# Fitting a nanobody to an NTF2 family protein

How does a small binder grip a surface where acids, bases and greasy side chains lie close together? The site on this nuclear transport factor 2 (NTF2) family protein from Pseudomonadota is such a mixture, spread over helices, a loop and the end of the chain. Covering its nonpolar parts risks burying a charge without a partner.

All structures and outcomes here come from computation, and no affinity has been measured.

Target: MTNFLSRWHKSIEDKIVDSTMMVDEVEFCSPLVYKPIIGVEMVTKYLIAANDVLNNPNFRYISEFTDQNKACLVFETKLDDIEVTGIDLIEWNDEEKMVKLSVFIRPFSALTKVGEHMSMKLNAMS

Starting nanobody: DVQLQASGGGSVQAGGSLRLSCVASQNTFELKYMGWYRQVPGSQRERVALISKSGTLAAGSVEGRFTISRDNAKNSIYLQMNNLKPEDSAVYYCRAVNKDDYWGQGTQVTVSS

Computed backbone of the complex, before any changes:
């Protein structure tokens, strides 16, 4: 397990979003909208909201695939009475900082529920 | 309802430091988000920093000079402001969000050149 992935798993276990793990121009690709979010301030805001929604007591990673500075982490969680399955596709640089995170979620009903909760969290943070 | 009492403002020369405090009337651990906002007359309030159980964030406009922290034993959040500039002059408000939106009365920060 690489240094970055060890820190990532620790941050998920601790339920903490640590902005020092990201480059200033980090990119986040939401499963809900086409346009990426760019920049450590905005990405940190979105990841805090996402952590509050998805990283609940039911959250677990069930598979991990790694190649060099990229990882695909398959997760499961539950939101209300709906099972959520998703993928965190992560890329980091040689300085062990995240440069890109893409999140994918199925099924459609789970994605819809996640979107509702994310909207509420982001509004509360504005 | 949550009551917020902000303090620690004042006048300081550019390059100086101030530490703002905000005391909440209930346990801050139960508050989902808390933060510091600032406002110059005629402008909208600007979020300066935010803290939650999941982490903190700070506005790019403060260029890493400000740090938010929380002491749950004292039901308080703080804003450490270093290397202050005249453009940091504003009324600073603390905010707490749970089900509803709660604001403190504000504390004035004035930075002279």
């Amino acid at each position: 397990m690489t240094n970055f992935l060890s820190r990532w798993h620790k941050s998920i276990e601790d339920k903490i979003v640590d902005s020092t793990m990201m480059v200033d121009e980090v990119e986040f690709c939401s499963p809900l909208v086409y346009k990426p979010i760019i920049g450590v301030e905005m990405v940190t805001k979105y990841l805090i909201a996402a952590n509050d929604v998805l990283n609940n007591p039911n959250f677990r990673y069930i598979s991990e695939f790694t190649d060099q500075n990229k990882a695909c982490l398959v997760f499961e969680t539950k939101l209300d009475d709906i099972e959520v399955t998703g993928i965190d596709l992560i890329e980091w640089n040689d300085e062990e900082k995240m440069v890109k995170l893409s999140v994918f979620i199925r099924p459609f009903s789970a994605l819809t529920k996640v979107g509702e909760h994310m909207s509420m969290k982001l509004n509360a943070m504005s | 309802d949550v009551q917020l009492q902000a303090s620690g403002g004042g006048s300081v020369q550019a390059g100086g430091s101030l530490r703002l405090s905000c005391v909440a009337s209930q346990n801050t651990f139960e508050l989902k988000y808390m933060g510091w906002y600032r406002q110059v007359p005629g402008s909208q309030r600007e979020r300066v920093a935010l803290i939650s159980k999941s982490g903190t964030l700070a506005a790019g406009s403060v260029e890493g000079r400000f740090t938010i922290s929380r002491d749950n034993a004292k039901n308080s959040i703080y804003l450490q402001m270093n290397n202050l500039k005249p453009e940091d002059s504003a009324v600073y408000y603390c905010r707490a969000v749970n089900k509803d939106d709660y604001w403190g009365q504000g504390t004035q920060v004035t930075v002279s050149s």

Numbering runs sequentially along each chain, without an antibody scheme. Each variant is compared with its parent, the best design so far.

## Y33S and L50S

Together, Y33S in CDR1 and L50S in CDR2 are predicted to impair binding severely. The nanobody's Tyr33 hydrogen-bonds to the target's Asp52 and lies against Ala124 and Met125, which the nanobody's Leu50 also touches. With two serines, no reliable pose emerges. Lost nonpolar surface is a likely cause, though the swaps cannot be judged separately.

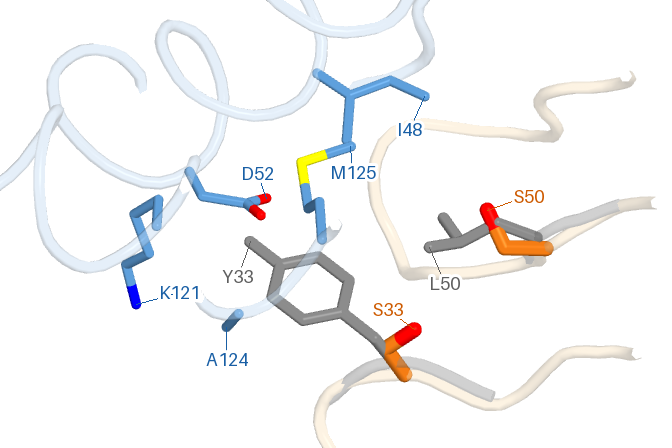
Y33S and L50S overlaid on the parent's pose near the target's Asp52, Ala124 and Met125, with old side chains gray, new ones orange and target residues blue. Here and below, any dashes link polar atoms that lie close in one sampled model; a bond that most other predictions lack is treated as absent in the text.

## L50I

With L50I alone, the modelled interaction gets stronger. Isoleucine meets the target's Met125 just as leucine does, so the contacts do not explain the gain. Branching nearer the backbone may simply fit the flexible methionine better. This variant becomes the parent.

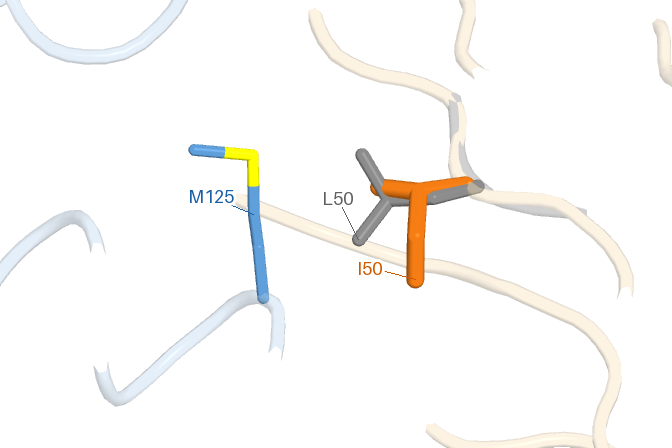
L50I beside the target's Met125.

## L57Q

The CDR2 swap L57Q is strongly disfavored by the calculation. The nanobody's Leu57 rests on the target's helical Glu41, Thr44 and Lys45, and glutamine leaves the complex without a dependable pose. Those neighbors are polar, but leucine probably uses their hydrocarbon portions, where an amide would be poorly satisfied.

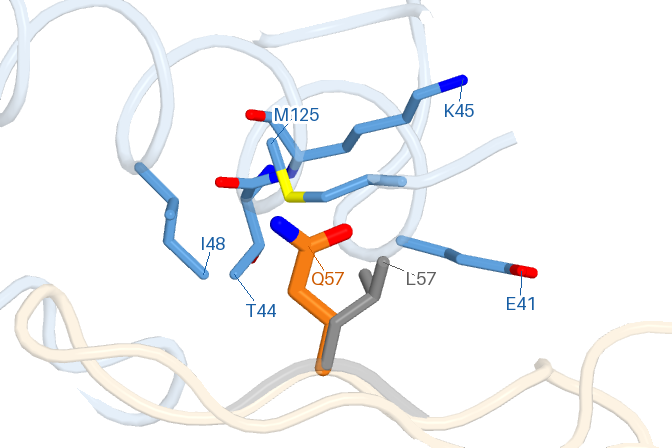
L57Q laid onto the parent's pose, near the target's Glu41, Thr44 and Lys45.

## S54Y

S54Y, also in CDR2, is expected to enhance affinity. Serine hydrogen-bonds to the target's Asn51 and Asp52. Tyrosine gives up the Asn51 bond, keeps one to Asp52, and spreads across Lys15, Ile48, Asn51 and Asp52. The main-chain bond to the target's Val17 survives, and the nanobody's Lys32 gains a salt bridge to Asp52. Broader coverage and the new ion pair plausibly account for the gain, and Tyr54 is carried forward.

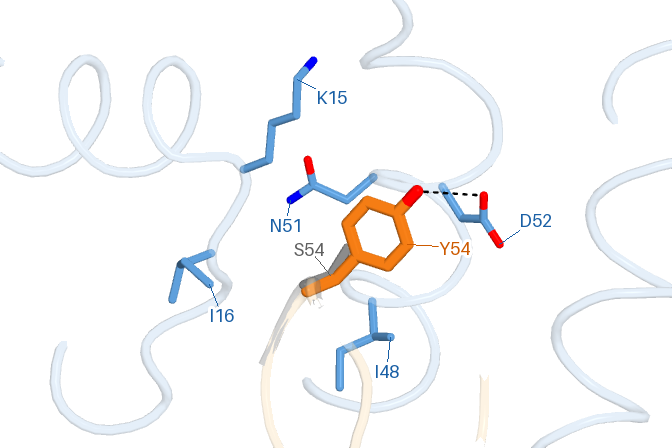
S54Y among the target's Lys15, Ile48, Asn51 and Asp52.

## K32R and V97L

Pairing K32R in CDR1 with V97L in CDR3 makes the modelled interaction much weaker. In the parent, Lys32 pairs with the target's Asp52 while lying close to its like-charged Lys121, and Val97 touches the target's Ala124. The variant cannot be placed with confidence. Both swaps preserve chemistry but add bulk, and either could be responsible.

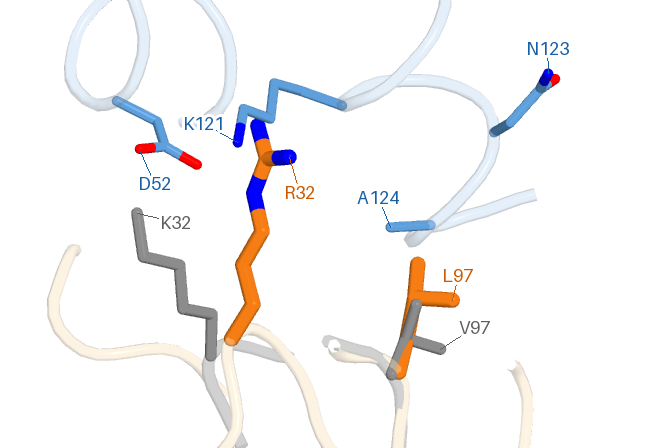
K32R and V97L superimposed on the parent's pose, with the target's Asp52, Lys121 and Ala124.

## I50T and Y54F

The CDR2 combination of I50T and Y54F is expected to reduce affinity sharply. Threonine still reaches the target's Met125, as the nanobody's Leu57 now does too. Phenylalanine retains the main-chain bond to Val17 and contacts with Lys15, Asn51 and Asp52, but loses the Ile48 contact and the Asp52 hydrogen bond. The cost could come from removing a hydroxyl beside an acid, adding one beside methionine, or both.

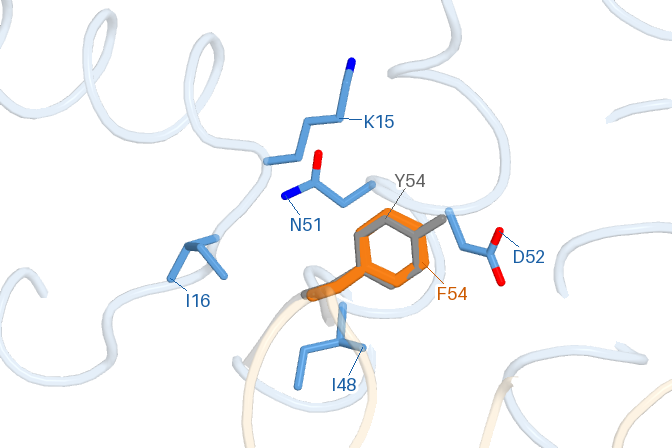
Y54F near the target's Lys15, Ile48, Asn51 and Asp52.

## G55P

G55P is predicted to impair binding greatly. The nanobody's Gly55, in CDR2, only grazes the target's Ile16, Val17 and Ile48, yet proline yields no trustworthy complex. Its ring restricts the backbone and takes up room, which may disturb the neighboring bond from Tyr54 to Val17.

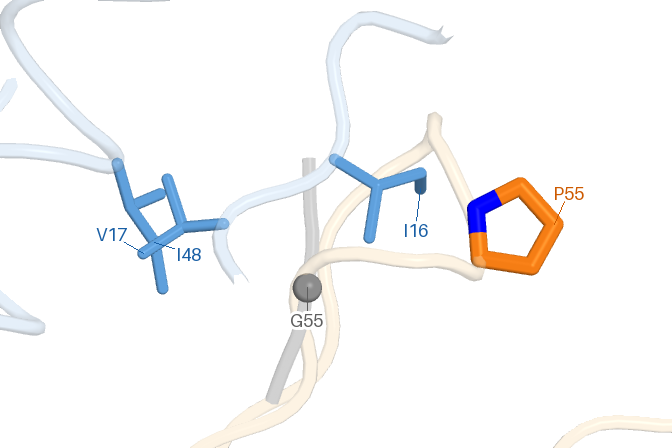
G55P on the parent's pose, facing the target's Ile16, Val17 and Ile48.

## G55F

The calculation also heavily disfavors G55F. An aromatic ring might seem suited to the nonpolar target residues that glycine skims, but the pose is again uncertain. Taken with proline, this suggests that position 55 needs glycine's small size or backbone freedom.

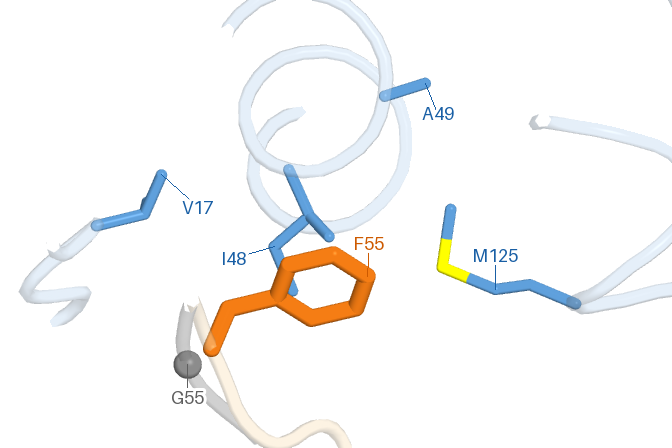
G55F placed in the parent's pose near the target's Val17, Ile48, Ala49 and Met125.

## R95H

With R95H in CDR3, the modelled interaction gets far weaker. The nanobody's Arg95 hydrogen-bonds to the backbone of the target's Ala124 and Ser126, at the chain's end. Histidine gives no settled pose, perhaps because it is shorter, mostly neutral and has fewer donors.

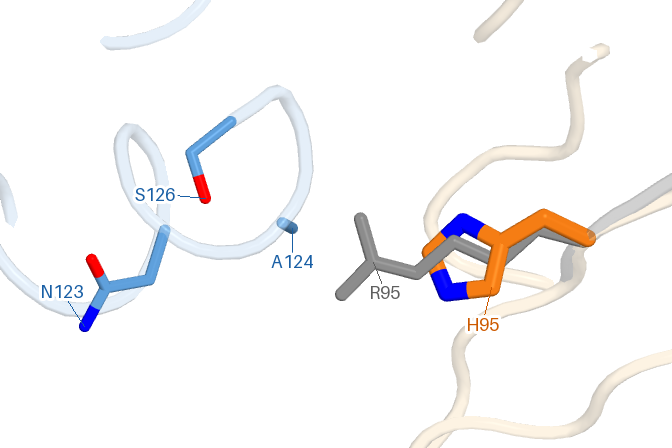
R95H overlaid on the parent's pose beside the target's Asn123, Ala124 and Ser126.

## R95Y

A large drop in affinity is expected for R95Y. Tyrosine has more reach than histidine, but this complex is no more reliably placed. A single hydroxyl on a rigid ring presumably cannot replace arginine's several bonds to the target backbone.

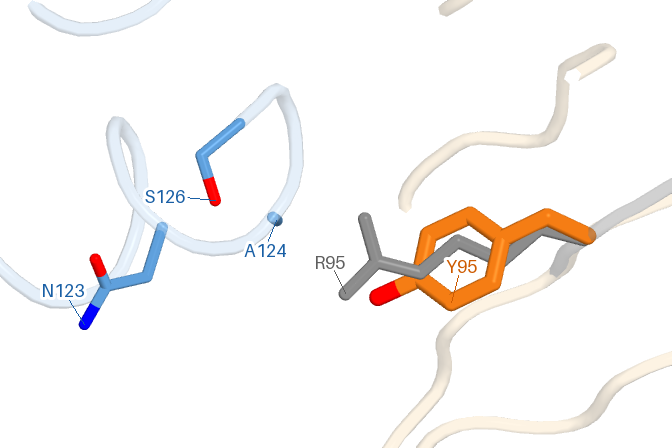
R95Y set into the parent's pose, with the target's Asn123, Ala124 and Ser126.

## A59V

A59V in CDR2 is predicted to impair binding badly. Alanine makes only glancing contact with the target's Glu41, and valine leaves the binding mode unresolved. That contact explains little, although a branched side chain might displace the nanobody's adjacent Gly60, whose backbone bonds to Glu41.

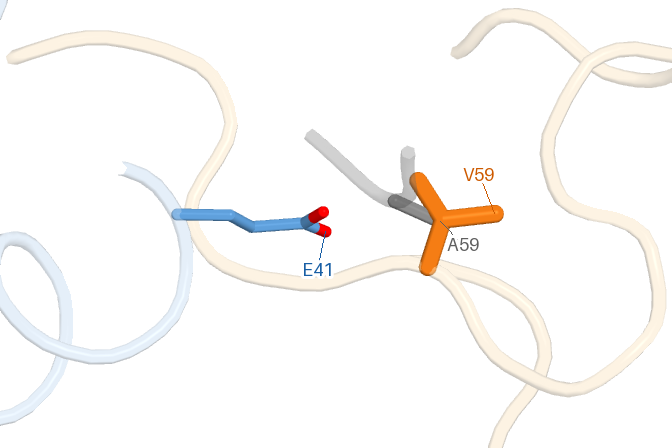
A59V next to the target's Glu41.

## I50L and Y54R

I50L together with Y54R is markedly disfavored by the calculation. Leucine still contacts the target's Met125. Arginine covers the same target residues as tyrosine, keeps the Val17 bond and forms a salt bridge to Asp52. Meanwhile the nanobody's Lys32 loses its own bridge to Asp52, and Leu57 loses contact with Glu41. The two bases may compete for one acid, but the variant also undoes the favorable L50I, so arginine's share is unclear.

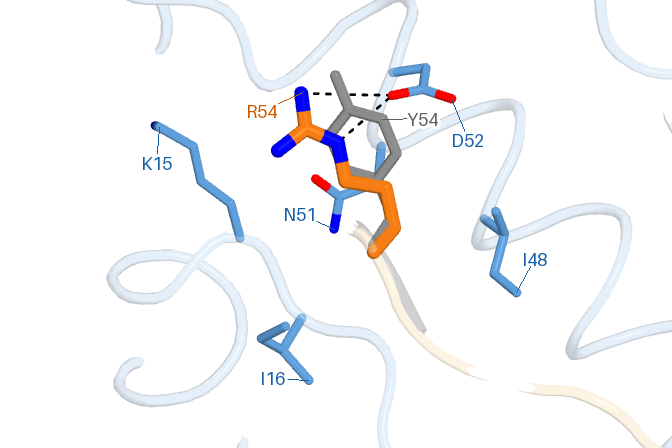
Y54R with the target's Lys15, Ile48, Asn51 and Asp52.

## S52I

The modelled interaction weakens greatly with S52I. The nanobody's Ser52, in CDR2, just brushes the target's Ile48. Isoleucine could in principle add a hydrophobic contact, but no convincing pose results. There may be too little room, or the serine may help shape the loop.

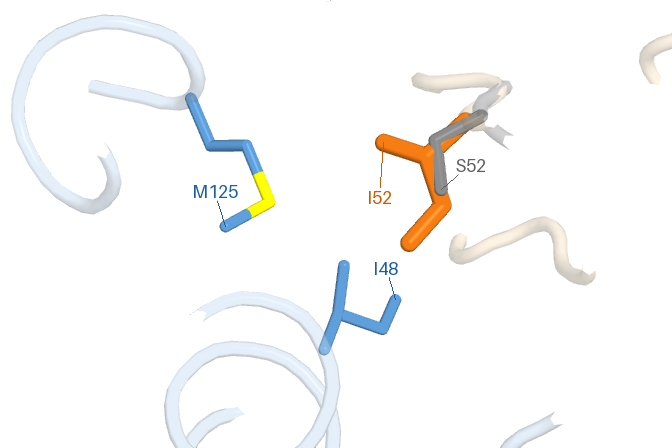
S52I superimposed on the parent's pose near the target's Ile48 and Met125.

## T56I and A58I

Two CDR2 swaps, T56I and A58I, are together predicted to improve binding. Before and after, position 56 only skirts the target's Thr44 and Ile48, and position 58 its Glu41. The visible change lies between them, where the nanobody's Leu57 gains contact with Met125. The isoleucines may steady this stretch and reposition the leucine, though neither can be credited alone. Both pass into the new parent.

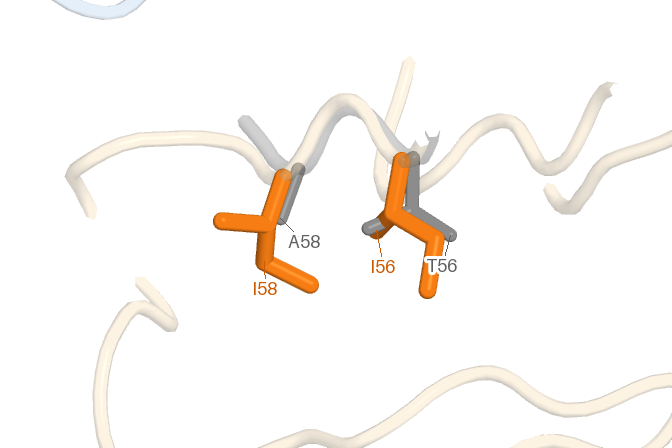
T56I and A58I, with no target residue close enough to be drawn.

## L57Y

L57Y is expected to reduce affinity substantially. Leucine now spans the target's Glu41, Thr44, Lys45 and Met125, whereas tyrosine produces no dependable arrangement. Considered alongside glutamine, it suggests a space that suits a compact aliphatic side chain.

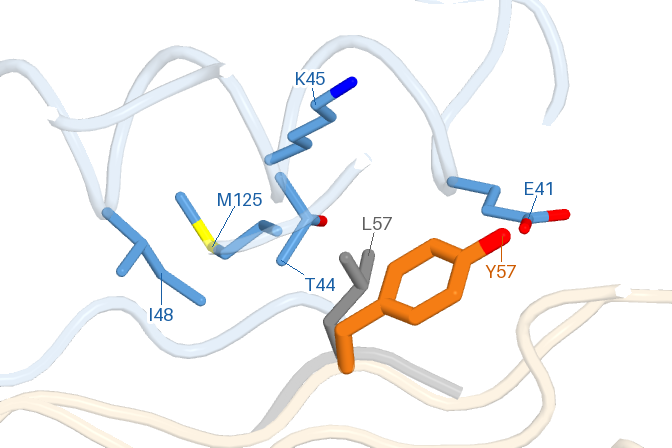
L57Y laid onto the parent's pose among the target's Glu41, Thr44, Lys45 and Met125.

## F29L and V97E

The calculation strongly disfavors F29L in CDR1 combined with V97E in CDR3. The nanobody's Phe29 has no persistent target contact, while Val97 sits against the target's Ala124. The variant's placement is uncertain. Glutamate may be a poor partner for that methyl group, or losing phenylalanine may unsettle CDR1.

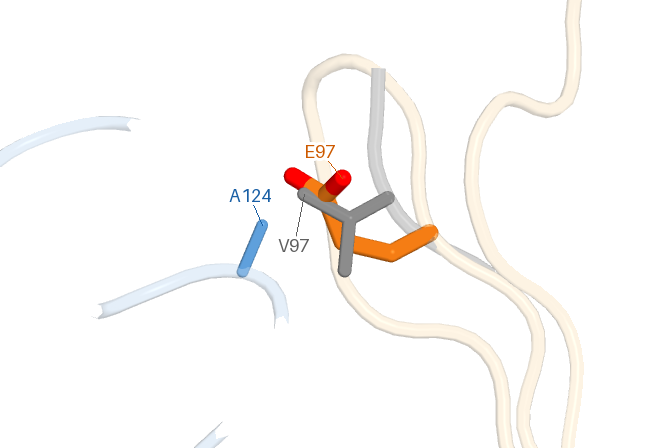
V97E beside the target's Ala124.

## R95E

R95E makes the modelled interaction far weaker. In this parent, Arg95 bonds to the backbone of the target's Asn123, Ala124 and Ser126, and with glutamate no credible pose is found. A carboxylate cannot donate to backbone carbonyls. All three replacements thus point to a need for arginine's long, positive, donor-rich side chain.

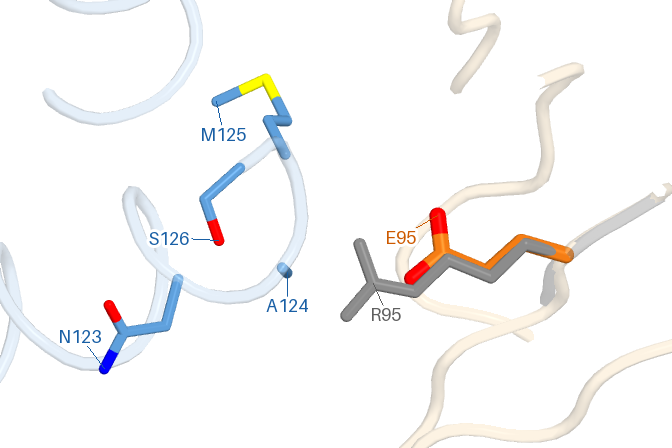
R95E on the parent's pose, alongside the target's Asn123, Ala124, Met125 and Ser126.

## What this target wants

The best design carries L50I, S54Y, T56I and A58I. It has a confidently modelled interface and is predicted to bind far better than the starting nanobody.

Final nanobody: DVQLQASGGGSVQAGGSLRLSCVASQNTFELKYMGWYRQVPGSQRERVAIISKYGILIAGSVEGRFTISRDNAKNSIYLQMNNLKPEDSAVYYCRAVNKDDYWGQGTQVTVSS

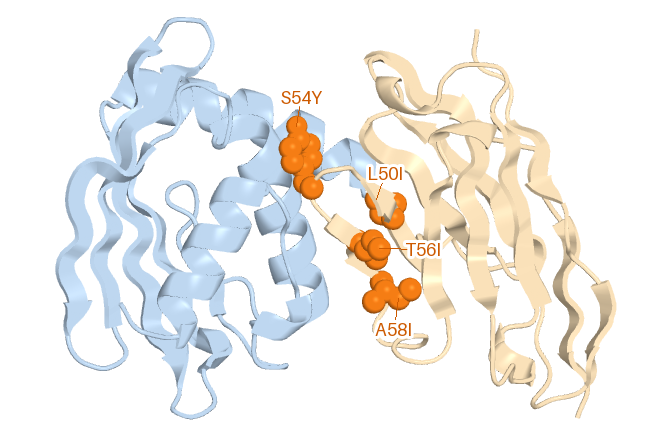
The final complex, with the target pale blue, the nanobody pale orange and side chains that differ from the start as orange spheres.

The predictions favor surrounding the target's Met125 and Ala124 with nonpolar surface, supplied by the nanobody's Tyr33, Ile50, Leu57 and Val97. They also favor hydrogen-bond donors for the target's terminal backbone, notably Arg95. The nanobody's framework Tyr37 and Arg47 contribute there too, and Arg47 and Gly60 engage the target's Glu41, though these three were never varied.

Around the target's Asp52, the preferred arrangement is a salt bridge from the nanobody's Lys32 and hydrogen bonds from Tyr33 and Tyr54, the latter also covering Ile48 and Asn51. Isoleucines at nanobody positions 56 and 58 are favored as a pair.

The calculations argue against replacing the nanobody's Arg95, putting an amide or aromatic ring at 57, or enlarging Ser52, Gly55 or Ala59. Light contact with this target is no assurance of room to spare.